Substitutions in a nanobody designed against a bacterial Fe-S oxidoreductase

The target is a bacterial Fe-S oxidoreductase, or possibly one domain of it, and the binder is a 122-residue nanobody.

Target sequence: MTKTIDPHRIDGIAITAANKCSFCKGSTCCAYFTHQIDGPRSMEDFDLLLWQISHLNTQVYKDSDGWFLLVNNRCLHVLPGGRCGIYETRPQVCRDHSNGDCEFEGPCGADDFELFFPSYESLLQYCRKRFKNWERRFKKPETKKAARAGA

Starting nanobody: QVQLQESGGGLVQAGDSLRLSCTTSGSTIGINLMGWFRQAPGEEREFGASINTDGSTKYADSVKGRFTISRDNAKNTVYLQMNSLKAEDTAVYYCAASQNFFGSSPKFYAYWGQGTQVTVSS

Here is the predicted structure of the unmutated complex.
């Protein structure tokens, strides 16, 4: 439990002049956004998630806070060279995402990912391992009518 | 789906240059980032360079100034020009592709080639 609130401290991690240059190299956090979703549990939930990850620029991850869509999409306001065109009036999440939150190697928070699905195939392989009946979730390829009664 | 094939590896002497090619086949829709990684025996895969669809590039410090990544969209090919090669550059070089717009960690790259060996003798 943190004992003090400091504008340069997020979740107990101190952001200092000494470490902020190691974390941020410009506008990498402006190349995606995330959206928390309900945690999938059933085969039906995961089938829907496969549909979502079928769309361009869409990835999925899970961390200690839950399950998220990660959408790779450049921020409308990023200028050539990586500067923010609305810096002085940028949304609060961007202001909170200042020097200490940028990651050198990838999206912010990626070191805490418990599960990460960079592609449809990666999620599909996970589903196949997680559910013994995964391949039986589909409707049969042929449409059947009920057999004639009294057969 | 998308498949990646590296070529251009071989045996060279320190100080030499070599150009690697990575040709994509299949659909490149949704591929926003191409990268080169390398792996020496007994080591983990190491980021070398990446190129975004907007043309921006990023390099590991160990290769900056010596390696140049480039792209020929008409040929669906990404190149790694390696100059002033050192014995430490000996590795299997892998081409990789990602839906992310940036990233140097292998975990963000969903698609990988089989690799091409580069050996730099002293």
């Amino acid at each position: 439990m943190t004992k003090t609130i400091d504008p340069h401290r997020i979740d107990g991690i101190a952001i200092t002049a000494a470490n902020k240059c190691s974390f941020c190299k410009g506008s990498t956090c402006c190349a995606y956004f995330t959206h928390q979703i309900d945690g999938p549990r059933s085969m039906e939930d995961f089938d829907l998630l496969l549909w979502q990850i079928s769309h361009l620029n869409t990835q999925v991850y899970k961390d200690s806070d839950g399950w998220f869509l990660l959408v790779n999409n450049r921020c409308l306001h990023v200028l050539p060279g990586g500067r923010c065109g609305i810096y002085e009036t940028r949304p609060q999440v961007c202001r909170d995402h200042s020097n200490g939150d940028c990651e050198f190697e990838g999206p912010c928070g990626a070191d805490d990912f418990e599960l990460f699905f960079p592609s449809y195939e990666s999620l599909l392989q996970y589903c196949r391992k997680r559910f013994k009946n995964w391949e039986r979730r589909f409707k049969k390829p042929e449409t059947k009518k009920a057999a004639r009664a009294g057969a | 789906q998308v498949q990646l094939q590296e070529s251009g590896g071989g045996l060279v002497q320190a100080g030499d240059s070599l150009r690697l090619s990575c040709t994509t086949s299949g659909s490149t829709i949704g591929i926003n980032l191409m990268g080169w990684f390398r792996q020496a025996p007994g080591e983990e895969r190491e980021f070398g360079a990446s190129i975004n669809t907007d043309g921006s590039t990023k390099y590991a410090d160990s290769v900056k100034g010596r390696f140049t990544i480039s792209r020929d969209n008409a040929k669906n090919t990404v190149y790694l020009q390696m100059n002033s090669l050192k014995a430490e550059d000996t590795a299997v070089y892998y081409c990789a592709a990602s839906q992310n717009f940036f990233g140097s960690s292998p975990k963000f790259y969903a698609y990988w080639g089989q690799g091409t060996q580069v050996t730099v003798s002293s």

The site combines target loops around Ala31, Asn57, Asn72 and Pro107, strand residues Gln59 and Phe116, and helical residues including Phe104 and Glu105. Numbering is sequential along each chain and follows no antibody scheme. All structures and effects on binding are computational predictions, and none is measured. The starting nanobody is the first lead.

Candidate 1 combines D54E and Q99N. In the binder, CDR2 Asp54 forms a salt bridge with target Arg74, and CDR3 Gln99 hydrogen bonds to the backbone of target Asn57 and Pro118. The prediction suggests poorer binding than the current lead. No reliable pose emerges. Both substitutions preserve chemistry but alter reach, which may matter here, although their effects cannot be separated.

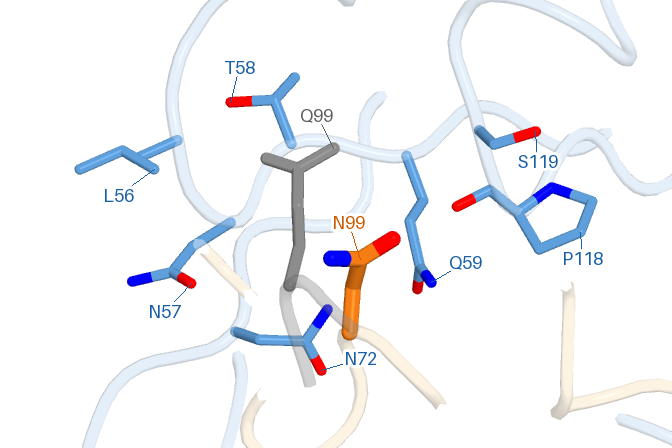
Q99N near target Asn57 and Pro118, with the old side chain in gray, the new one in orange and target residues in blue. These views use one predicted model apiece and draw its polar contacts as dashes; only those that persist from model to model count as bonds in the text.

Candidate 2 carries S104L in CDR3, where the serine makes a backbone-to-backbone hydrogen bond with target Glu105. It is predicted to match the current lead. Leucine rests against Glu105, and the backbone bond moves to target Phe104. Binder Phe108 gains target Phe113, but contacts with target Pro107 and Ala110 are lost, so the changes may cancel.

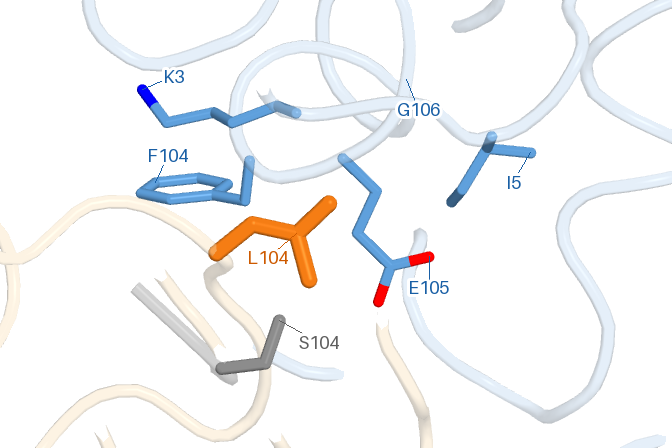
S104L beside target Phe104, Glu105 and Gly106.

Candidate 3 carries I31F at a CDR1 position with no persistent target contact. The modelled interaction is essentially undisturbed. Phenylalanine also makes no lasting contact, which probably explains the indifference, although binder Gln99 now leans on target Asn57.

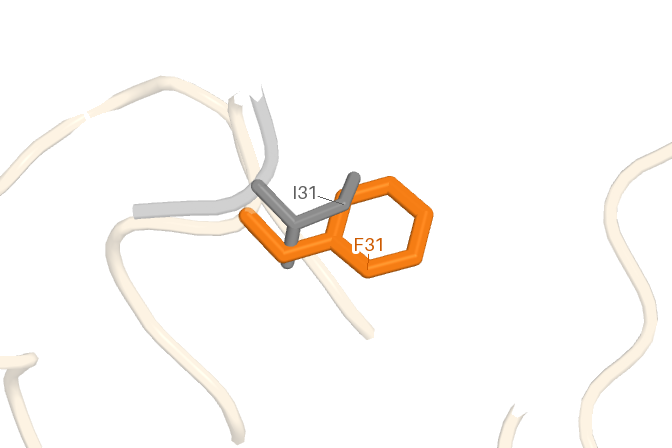
I31F, with no target residue close enough to be drawn.

Candidate 4 carries A110W, replacing a CDR3 alanine that sits against target Pro118. The mutant is expected to bind far less avidly than the current lead. It cannot be placed with confidence, plausibly because an indole ring does not fit where a methyl group meets the proline.

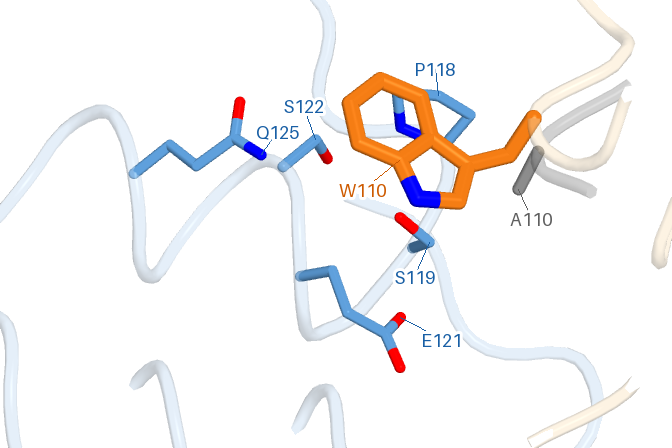
A110W near target Pro118, Ser119 and Glu121.

Candidate 5 carries G103K, at a CDR3 glycine that only grazes target Glu105 and Gly106. This binder is predicted to fall far short of the current lead, and its pose is uncertain. The nearby glutamate might seem to invite lysine, but the loop may need glycine's small size or backbone freedom.

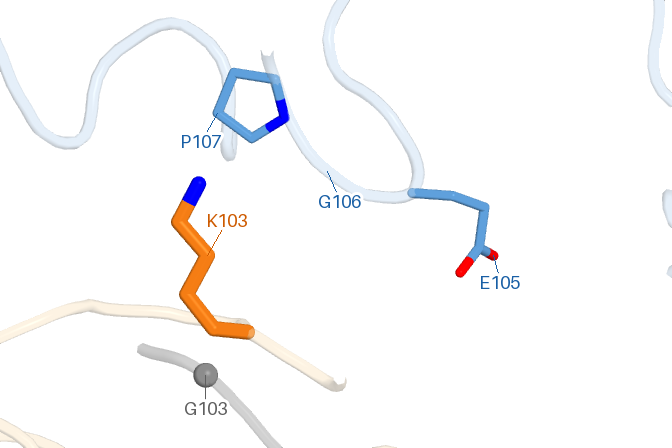
G103K beside target Glu105, Gly106 and Pro107.

Candidate 6 carries N100D. This CDR3 asparagine hydrogen bonds to target Gln59 and Asn72 and also lies against the latter. Predicted binding strength shrinks sharply, with no dependable pose. Aspartate keeps the shape but loses the amide's hydrogen bond donor and adds a charge, which suggests a need for the neutral amide.

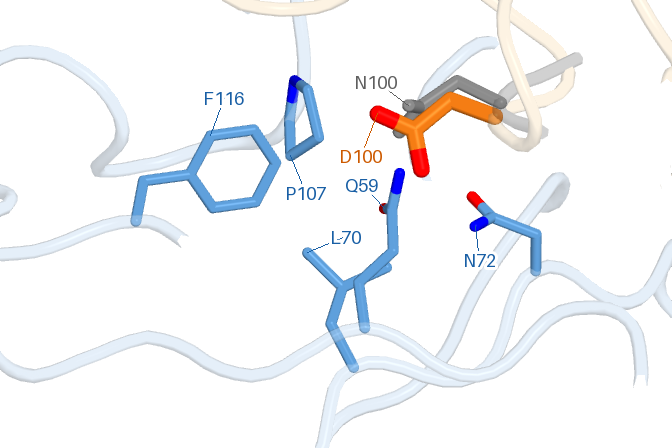
N100D, laid onto the earlier design's pose, near target Gln59 and Asn72.

Candidate 7 carries N100G, removing the same amide from target Gln59 and Asn72. Modelling suggests poorer binding than the current lead, and the pose is unresolved. Glycine cannot make the side-chain hydrogen bonds, though it may be less disruptive than aspartate because it buries no charge.

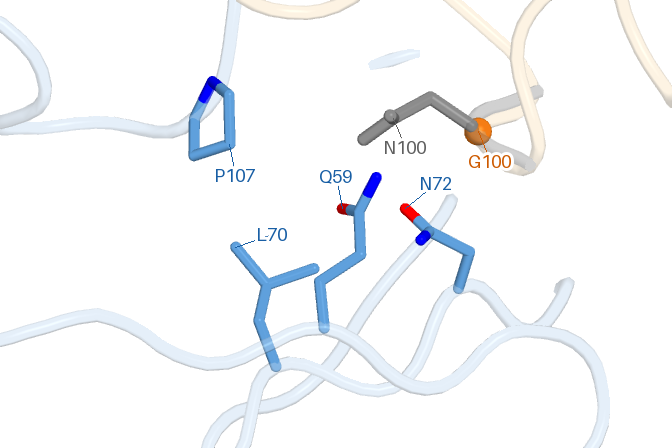
N100G near target Gln59, Leu70 and Asn72.

Candidate 8 carries F101L in CDR3, where the phenylalanine lies against target Ala31, Asn72 and Asn73. Its predicted standing is about level with the current lead. Leucine keeps Ala31 and Asn73 and trades Asn72 for target Arg74, so a sizeable aliphatic group appears able to stand in for the ring.

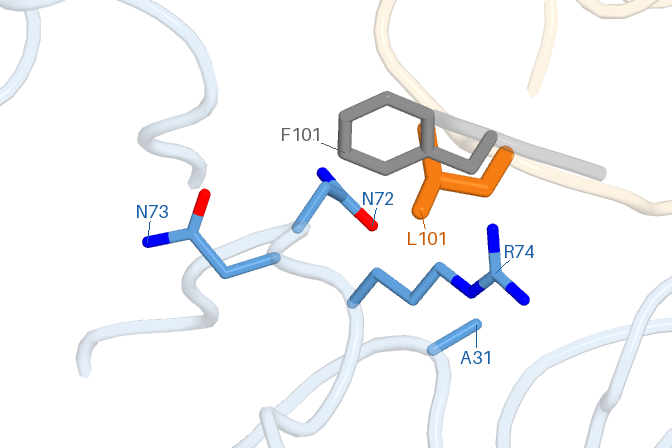
F101L among target Ala31, Asn72, Asn73 and Arg74.

Candidate 9 carries N100Y, again replacing the binder's partner for target Gln59 and Asn72. The modelled interaction is severely undermined and yields no trustworthy pose. Tyrosine is probably too large to reproduce the amide's bonds, and all three replacements are consistent with a specific need for asparagine.

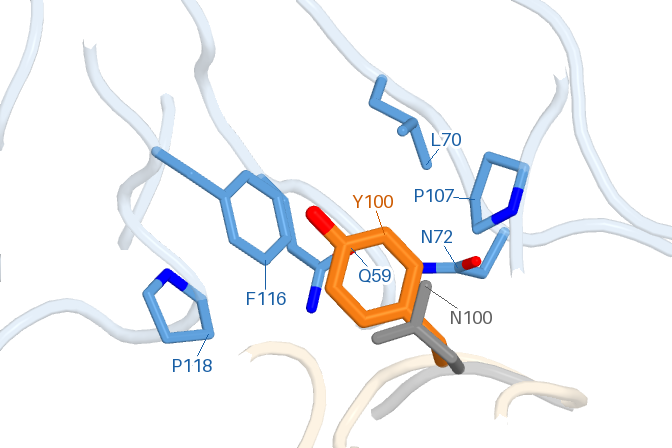
N100Y, laid onto the earlier design's pose, near target Gln59, Leu70 and Asn72.

Candidate 10 combines F102W and G103E in CDR3. Binder Phe102 nestles against target Thr28, Ala31, Tyr32, Gly106 and Pro107, while binder Gly103 skims target Glu105 and Gly106. The mutant is expected to bind far less avidly than the current lead. No pose is secure. Crowding by tryptophan, loss of the glycine or an acid near Glu105 could each contribute.

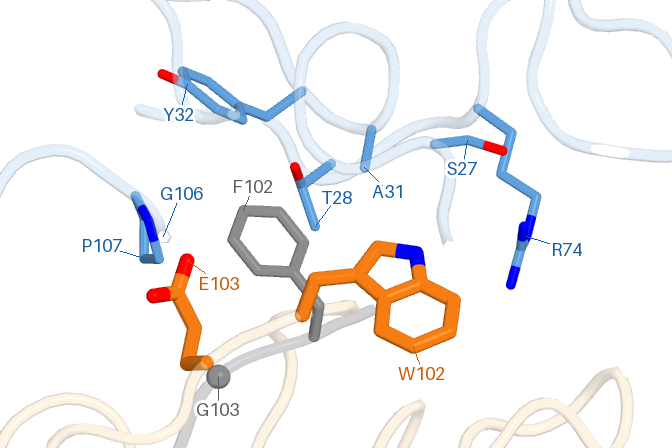
F102W and G103E near target Thr28, Ala31, Tyr32 and Pro107.

Candidate 11 carries F108M, at a CDR3 ring that contacts target Pro107, Ala110 and Phe116. This binder is predicted to perform about as well as the current lead. Methionine retains only Phe116, while binder Phe102 loses target Tyr32 and binder Lys107 loses its bond to target Ala110. The contacts do not explain why these losses cost so little.

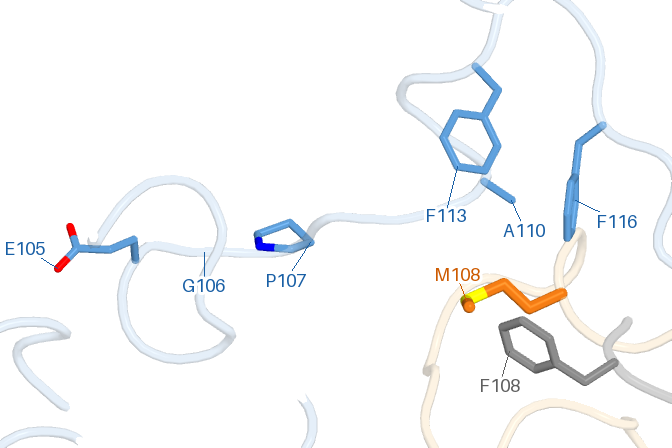
F108M near target Pro107, Ala110 and Phe116.

Candidate 12 combines G103Y and S105H in CDR3. Both original residues lightly brush target Glu105, and the glycine also brushes target Gly106. Predicted binding strength declines, and the pose is unreliable. Loss of the glycine is a plausible cause, but this pair does not isolate either substitution.

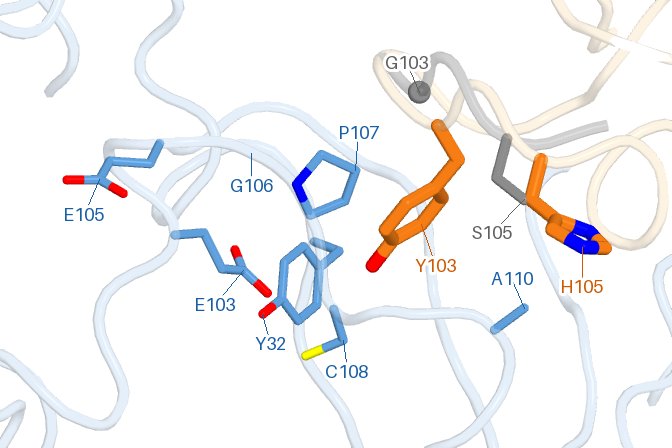
G103Y and S105H near target Glu105, Gly106 and Pro107.

Candidate 13 carries F102R, replacing the ring held by target Thr28, Ala31, Tyr32, Gly106 and Pro107. The calculation suggests poorer binding than the current lead and gives no settled pose. A flexible, charged side chain probably suits this largely nonpolar patch less well than phenylalanine does.

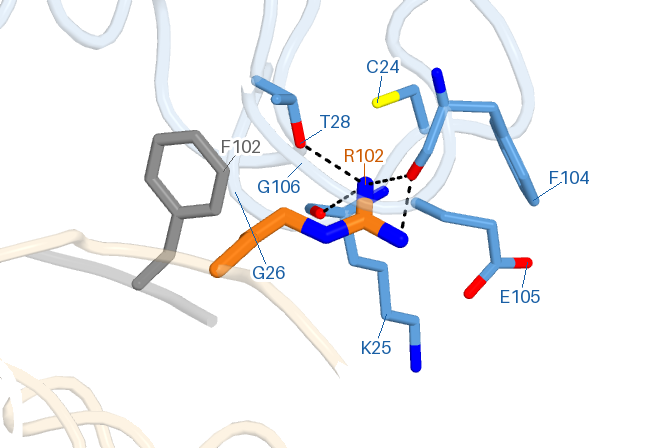
F102R near target Thr28, Phe104, Glu105 and Gly106.

Candidate 14 carries G103Y alone, at the glycine bordering target Glu105 and Gly106. It is predicted to underperform the current lead, again without a clear pose. Tyrosine is thus enough to account for the decline in candidate 12. Every variant lacking this glycine fares worse, which points to a constraint of space or loop shape.

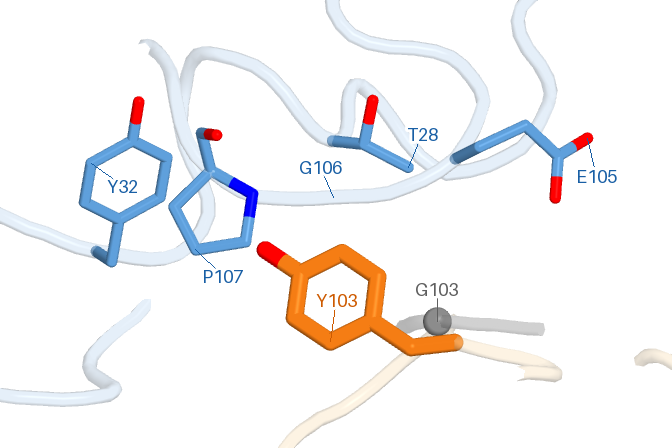
G103Y near target Tyr32, Glu105 and Gly106.

Candidate 15 carries F101G, removing the ring that covers target Ala31, Asn72 and Asn73. The modelled interaction is greatly weakened, and the binder finds no convincing placement. Since leucine is tolerated, the likely cause is loss of hydrophobic bulk, perhaps with added loop flexibility.

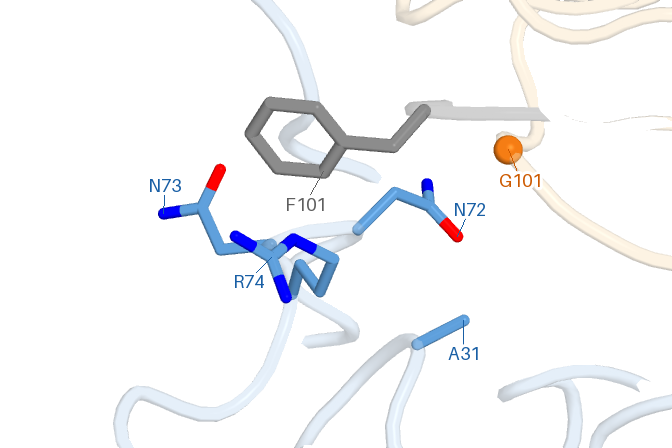
F101G beside target Ala31, Asn72, Asn73 and Arg74.

Candidate 16 carries S105L, at the serine that has only marginal contact with target Glu105. The mutant is expected to bind more avidly than the current lead. Leucine lies along Glu105 and forms a backbone-to-backbone hydrogen bond with it, while binder Ser104 gains target Phe104 and binder Phe108 gains target Phe113. The larger side chain may settle the loop by covering the glutamate's aliphatic stem. S105L is carried forward in the new lead.

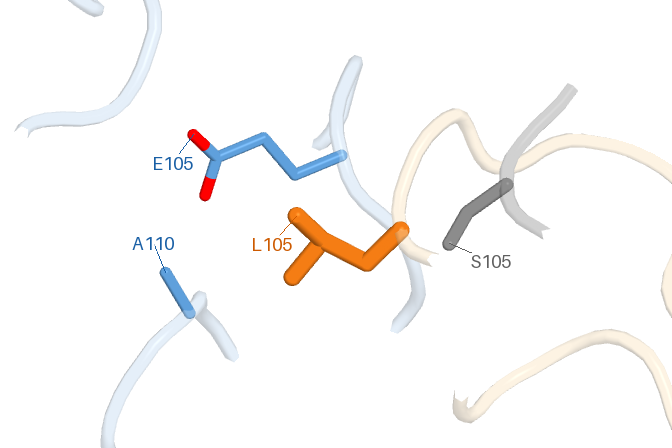
S105L beside target Glu105 and Ala110.

Candidate 17 adds F101W and F108L. In the current lead, binder Phe101 contacts target Ala31, Asn72, Asn73 and Arg74, and binder Phe108 contacts target Gly106, Pro107, Phe113 and Phe116. This binder is predicted to outbind the current lead by a wide margin. Tryptophan keeps Ala31, Asn72 and Arg74 and adds a hydrogen bond to the Asn72 backbone, while leucine keeps Pro107 and Phe116. Binder Leu105 reaches target Asp111, and binder Asn100 stops packing against Asn72 but still hydrogen bonds to it. The indole's breadth and donor group may help, but neither substitution is tested alone. Both are carried forward.

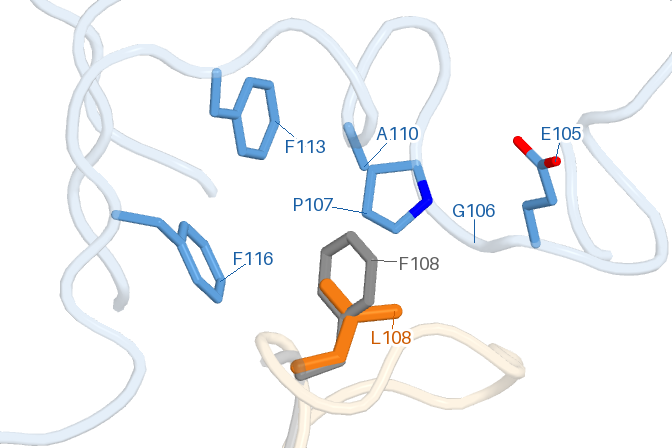
F108L near target Pro107, Phe113 and Phe116.

The best design overall is candidate 17, containing F101W, S105L and F108L. It is predicted to bind far better than the starting nanobody, with moderate confidence in the modelled interface.

Final nanobody: QVQLQESGGGLVQAGDSLRLSCTTSGSTIGINLMGWFRQAPGEEREFGASINTDGSTKYADSVKGRFTISRDNAKNTVYLQMNSLKAEDTAVYYCAASQNWFGSLPKLYAYWGQGTQVTVSS

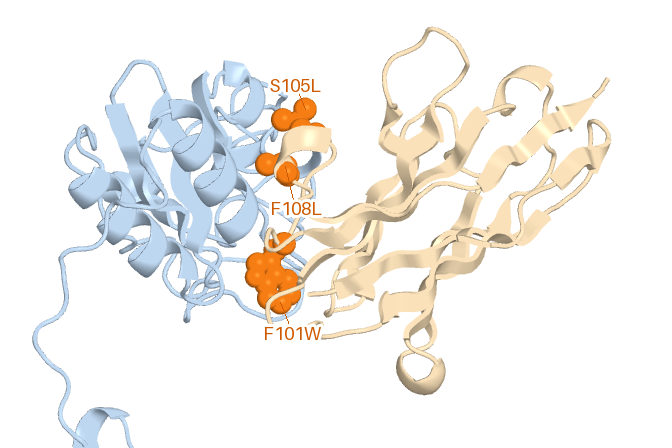
The whole final complex, with the target in pale blue, the binder in pale orange and side chains that differ from the start as orange spheres.

The predictions favor an interface carried mainly by CDR3. They prefer a large hydrophobic residue at binder position 101, over target Ala31, Asn72 and Arg74, with tryptophan in the best design. They also favor binder Phe102 against target Thr28 and Ala31, and binder Leu105 along target Glu105. Binder position 108 accepts several hydrophobic side chains facing target Phe116.

The favored polar contacts join binder Asn100 to target Gln59 and Asn72, and the backbone of binder Ser104 to target Phe104 and Glu105. Binder Gln99 and Asp54 appear worth keeping for the target's Asn57 and Pro118 backbone and its Arg74, respectively, although they are only tested together. On the binder, the predictions disfavor replacing Asn100 or Gly103, stripping the side chain from position 101, placing arginine at 102, and adding bulk at Ala110 where it meets target Pro118.